# Fitting a nanobody to a helical surface of DegU

How does a binder grip a surface where small and nonpolar side chains lie among charges of both signs? This mostly helical site on the transcriptional regulatory protein DegU, from Bifidobacterium bohemicum, poses that problem: covering carbon is generally favorable, but stripping water from a charge is costly.

Target sequence: MRTPQLIAAIHSVAQGDAILTPRVTRQVIERGVPRALPAAQREHIRALFSTLSPREADIARLIADGLSNAEIADRLVIQQASVRRNVSRILAKLGLRDRVQIAVEWYRSGM

Starting nanobody: QVQLAESGGGLVQAGGSLRLSCAASGRTDSLRFMGWFRQAPGKERDFVAGIMLGDGSTYYADSVKGRFTITRDNYKNTLYLQMDSLKPEDTAVYYCKGQLKRDNPNIADSVWGQGTLVTVSS

Folding the sequences together gives this model.
């Protein structure tokens, strides 16, 4: 996947319009993601992930696994609106801008 | 494996105090984080307070900041939650959570206690 197409895919995934596949996740981490965080910052992010509710943690894990909002809603048997609400709560708790960063920080922190 | 046991719940009047305990046993050196979550009737379980076991950093939900204090006793492997200025909205089952260190990022490795009921009457 070429860099402009990767950027477009990242934006589409951030809006929940496309899925973040394992292959795309790896490409995002390898090509456009800052290198490993300092140890203290990594532990802080792990702590924030540990403050997620069980529902929020399940959704964060599914995002890191590359599922779309529709797939998450189907998997958990809830409405897409509920998934979006939970994603917003996760972003707020983690201090992140979009869902791609949830997946990135999940892998970089070693969750 | 790690096992968690909560105690200290009960009935208390608004404005009162309780202290919850969570005793950890087994492979407790495998824990990275311990914390408290609570579940009110009809609601989802949600975060209350937590502590990173490596550096002692503490974390609190906005709704409990200034009223609740989390501490731990390393020798007893026990986590405490001091709850002051209790309100009826604090009524919930409180669960202790342990987050394990792990080598494999795809394995869910949280452990939970059985829960202890806190009822705050108006």

None of these binders has been made or assayed, so all structures and outcomes are computed. Numbering runs sequentially along each chain, without an antibody scheme.

Initially, the binder's CDR1 and CDR2 loops lie along target residues E43 to S50, and CDR3 reaches S50 and G110. The framework covers the target's T51, L52, P54 and R55, and binder D46 forms a salt bridge with target K93. Each candidate is built from, and compared with, the best so far: the working design.

## Y59P

What happens when proline replaces this CDR2 tyrosine?

Result: Predicted binding is much weaker. Y59 hydrogen-bonds to target H44 and rests against H44, A47 and L48, whereas the proline candidate cannot be placed reliably. Proline lacks the aromatic ring and hydroxyl, and may also distort the backbone.

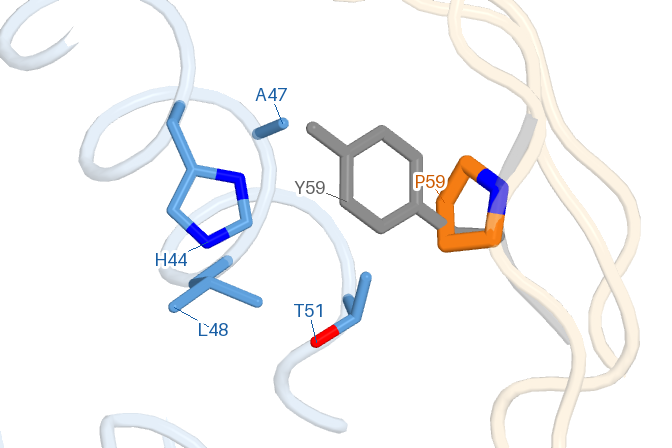
Y59P overlaid on the earlier pose, with the old side chain gray, the new one orange, and target H44, A47, L48 and T51 blue. In every panel, a dashed line is a polar contact in that particular model; only those that persist from model to model count as bonds in the text.

## R32Y/K101N

What follows from exchanging positive charges in CDR1 and CDR3 for neutral side chains?

Result: The modelled interface improves, and both mutations are kept. Binder R32 lies against target R46, like charge beside like charge; tyrosine keeps the contact, presumably without the repulsion. Binder K101 has no stable partner, while N101 grazes R46. This comparison cannot divide the credit.

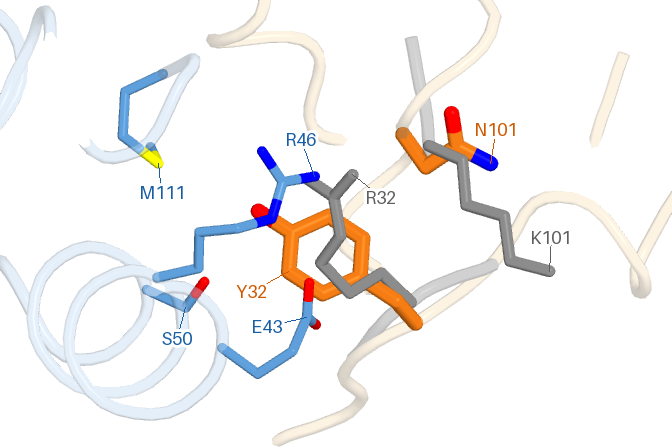
R32Y/K101N beside target E43, R46, S50 and M111.

## Y32D

How does a negative charge fare at this CDR1 position?

Result: The candidate scores far below the working design. Y32's packing against target R46 gives way to an uncertain binding arrangement. Although aspartate could pair with arginine, a broad ring appears more useful here than a short acid.

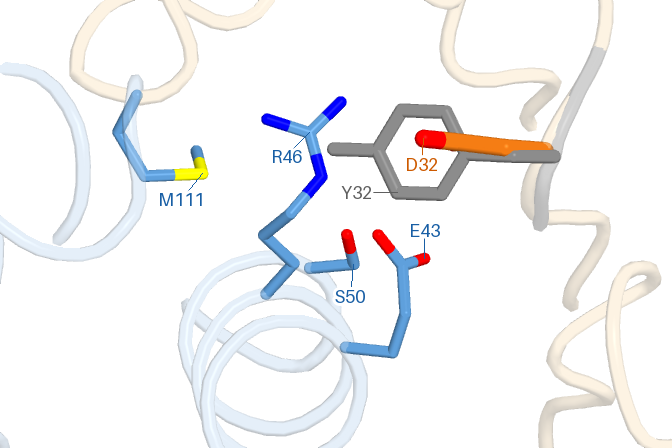
Y32D on the earlier pose, with target E43, R46, S50 and M111.

## Q99S

Does shortening a polar side chain in CDR3 matter?

Result: Predicted binding is stronger, and S99 joins the working design. Glutamine only brushes target S50, but serine hydrogen-bonds to it, plausibly because its shorter reach suits the gap. Binder F33 also gains contact with target A47.

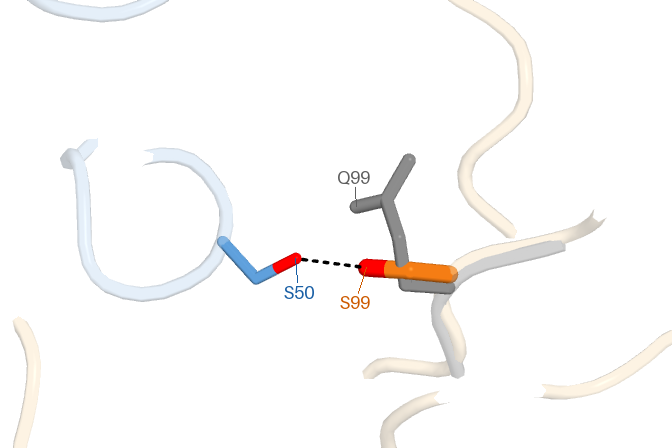
Q99S beside target S50.

## N101W

What does a bulky aromatic residue do in CDR3?

Result: The modelled interface deteriorates. In the working design, N101 now hydrogen-bonds to target R46. Tryptophan instead leans on target R46 and G110, while binder F37 loses contact with target S53. The added packing apparently fails to repay these losses.

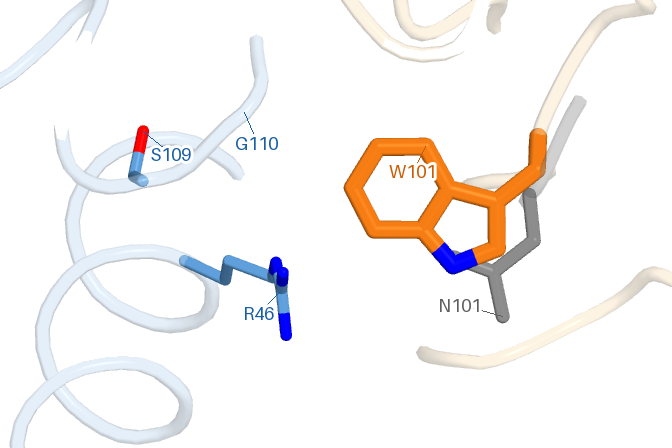
N101W with target R46, S109 and G110.

## F33Y/I107S

What if CDR1 gains a hydroxyl while CDR3 trades isoleucine for serine?

Result: The pair is predicted to be severely damaging, leaving no dependable pose. Beforehand, F33 sits against target A47 and S50, and binder I107 has no consistent contact. A crowded hydroxyl or an unsettled CDR3 could be responsible, but neither mutation is isolated.

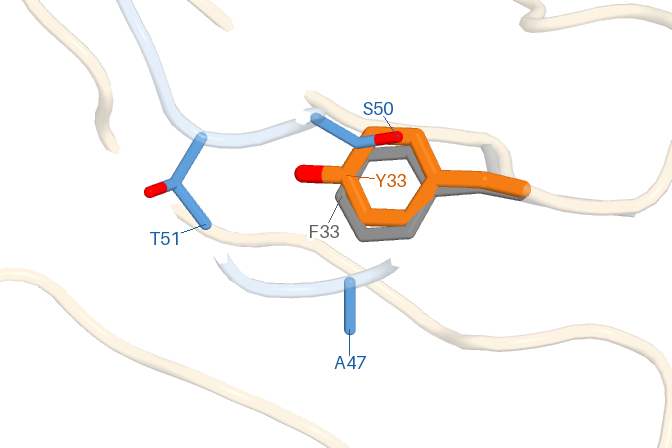
F33Y on the earlier pose, with target A47, S50 and T51.

## Y59E

How does glutamate compare with tyrosine in CDR2?

Result: It scores far lower. The hydrogen bond and packing around target H44 give way to an unresolved placement. A carboxylate is probably a poor cover for the target's nonpolar A47 and L48.

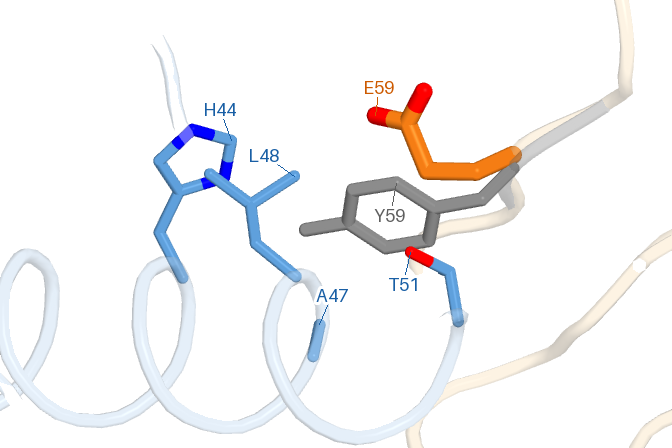
Y59E on the earlier pose, near target H44, A47, L48 and T51.

## Y59T

And threonine, which carries a hydroxyl on a smaller frame?

Result: The modelled interface deteriorates sharply. T59 makes no lasting target contact and the binder shifts, although its E44 picks up target R55. Threonine seems too short to reach target H44 as tyrosine does.

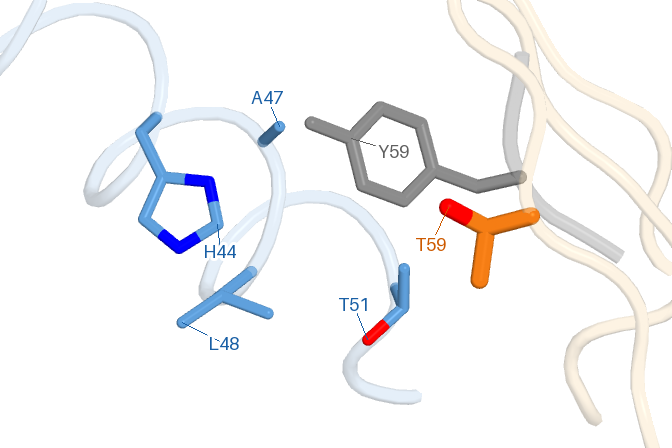
Y59T with target H44, A47, L48 and T51.

## Y59L

What about a purely nonpolar side chain here?

Result: Predicted binding is weaker. Leucine skims target A47 and T51, giving up tyrosine's packing and its bond to H44. Binder D46 gains a salt bridge to target R89 and binder A108 meets target M111, while binder F37 loses target S53. Nonpolar bulk seems only a partial substitute for the ring.

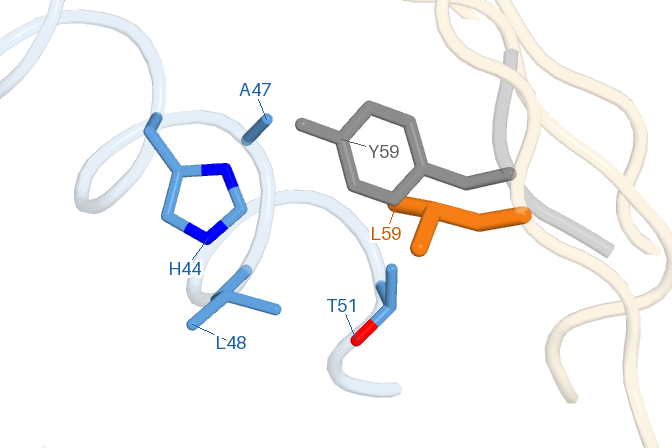
Y59L beside target H44, A47, L48 and T51.

## K97N/I107V

What comes of shortening two CDR3 side chains, removing a charge as well?

Result: This candidate falls far below the working design and has no reliable placement. K97 normally hydrogen-bonds to the backbone of target S50, while I107 lacks a regular partner. Asparagine's shorter reach is the likelier cause, though this pair cannot establish it.

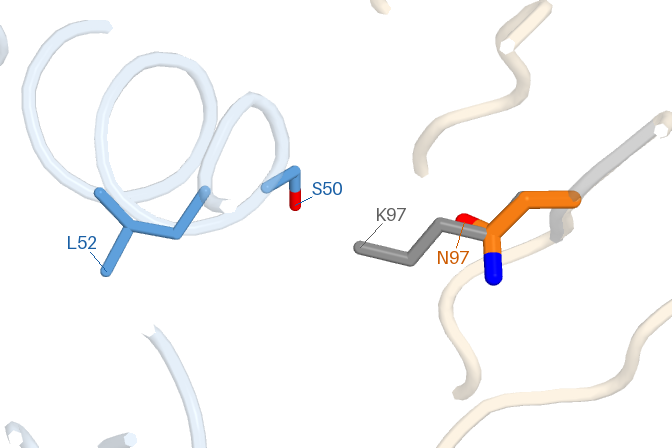
K97N on the earlier pose, with target S50 and L52.

## M52L

Does it matter whether this CDR2 residue is methionine or leucine?

Result: Leucine is predicted to be advantageous and is carried forward. It keeps methionine's contact with target E43 but drops A47, and binder F37 loses target S53. These contacts do not explain the gain.

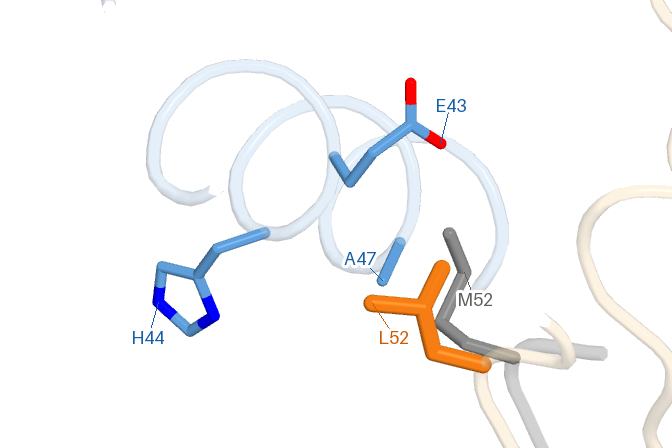
M52L with target E43, H44 and A47.

## K97T

How does threonine serve at the base of CDR3?

Result: Predicted binding is far weaker, and the docking becomes uncertain. Threonine probably cannot span the distance that lysine crosses to the backbone of target S50. This time the effect belongs to position 97 alone.

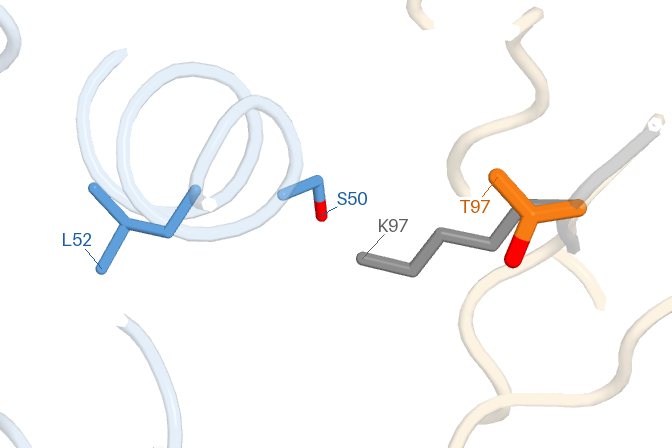
K97T on the earlier pose, near target S50 and L52.

## Y59R

What happens with a long, positive side chain in CDR2?

Result: Arginine scores below tyrosine. It retains packing against target L48, perhaps through its carbon stem, but loses the contacts with A47 and H44, including the hydrogen bond.

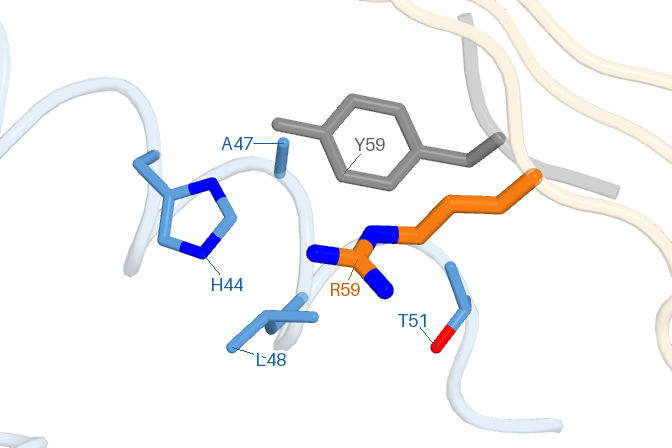
Y59R with target H44, A47, L48 and T51.

## L52D/G54D

How does CDR2 respond to two new aspartates?

Result: The modelled interface deteriorates greatly, and no trustworthy pose emerges. Binder L52 lies against target E43, while G54 has no persistent contact. Repulsion from E43 is plausible, as is a loop distorted by losing glycine.

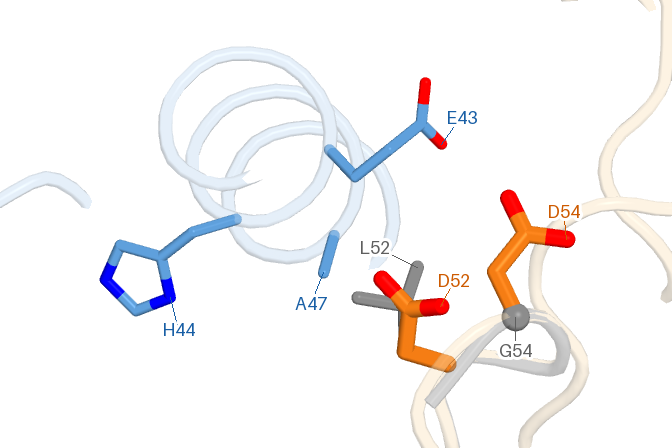
L52D/G54D on the earlier pose, with target E43, H44 and A47.

## Y32R

What if the original arginine returns to CDR1?

Result: Predicted binding weakens. Tyrosine's packing on target R46 becomes a glancing contact with E43, and the pose moves. Binder L52 gains target A47, but binder N101 loses its hydrogen bond to R46. This reversal suggests that Y32 contributes to the earlier paired gain.

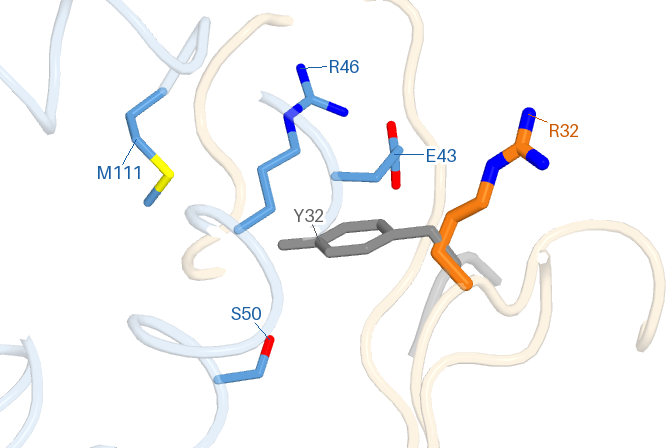
Y32R beside target E43, R46, S50 and M111.

## Y59D

Where does aspartate stand against the CDR2 tyrosine?

Result: It scores far below. D59 merely grazes target T51, abandoning H44, A47 and L48, although binder E44 gains target R55. Short reach and charge probably both count against it.

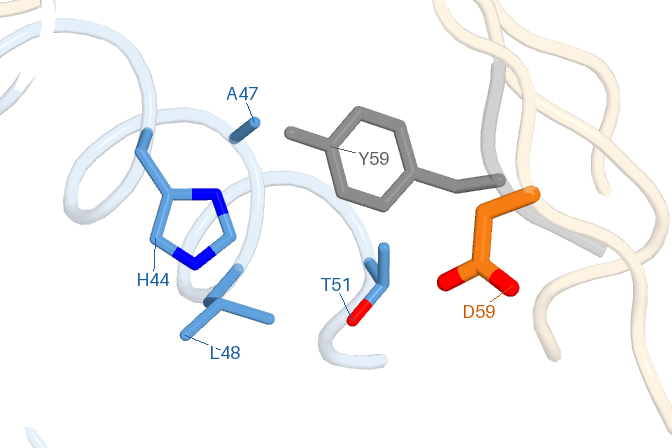
Y59D with target H44, A47, L48 and T51.

## L52D

What does this CDR2 aspartate do when G54 stays unchanged?

Result: It is predicted to be highly damaging even alone. Leucine's contact with target E43 gives way to no settled arrangement, consistent with repulsion between neighboring acids.

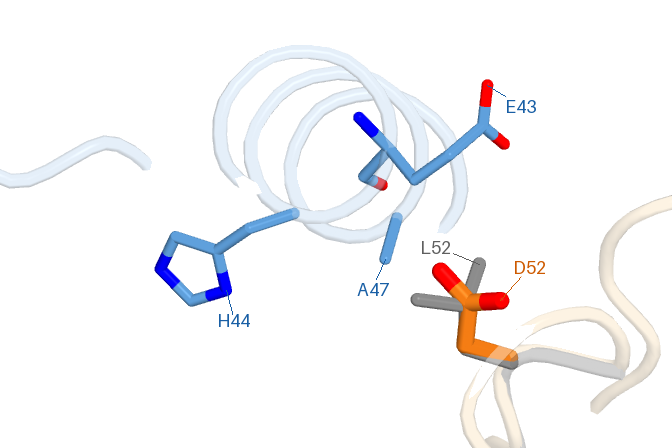
L52D on the earlier pose, near target E43, H44 and A47.

## F33E

What follows when glutamate replaces the CDR1 phenylalanine?

Result: Predicted binding is much weaker, with the binder's position left in doubt. F33 covers target A47 and S50, where glutamate would probably shed water without gaining equivalent packing.

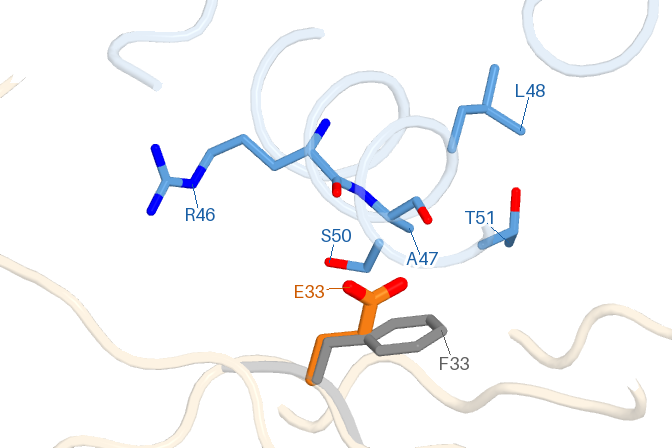
F33E on the earlier pose, with target R46, A47, L48, S50 and T51.

## What the predictions favor

The best design carries R32Y/M52L/Q99S/K101N. It scores far above the start, and its interface is modelled with confidence.

Final sequence: QVQLAESGGGLVQAGGSLRLSCAASGRTDSLYFMGWFRQAPGKERDFVAGILLGDGSTYYADSVKGRFTITRDNYKNTLYLQMDSLKPEDTAVYYCKGSLNRDNPNIADSVWGQGTLVTVSS

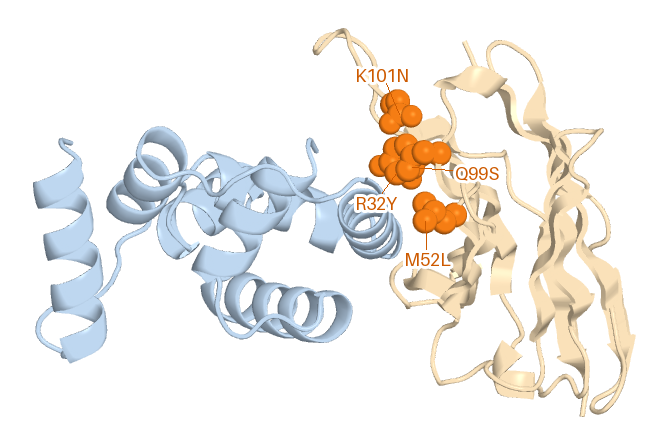
The final complex, with the target pale blue, the binder pale orange, and side chains changed from the start as orange spheres.

The predictions favor aromatic binder residues along the target helix: Y32 against R46, F33 over A47 and S50, and Y59 across H44, A47 and L48. Y59 combines packing with a hydrogen bond and outranks every replacement tried. At binder position 52, beside target E43, leucine is preferred to methionine.

In CDR3, they favor polar groups of suitable reach: long K97 for the backbone of target S50, short S99 for that same residue, and N101 for target R46. Framework residues F37, R45, F47 and W112 cover target T51, L52 and P54, and binder D46 pairs with target K93, though no candidate probes these positions.

The predictions argue against acids at binder positions 32, 33, 52 and 59, arginine facing target R46, a shortened residue 97, and tryptophan in place of the hydrogen-bonding N101.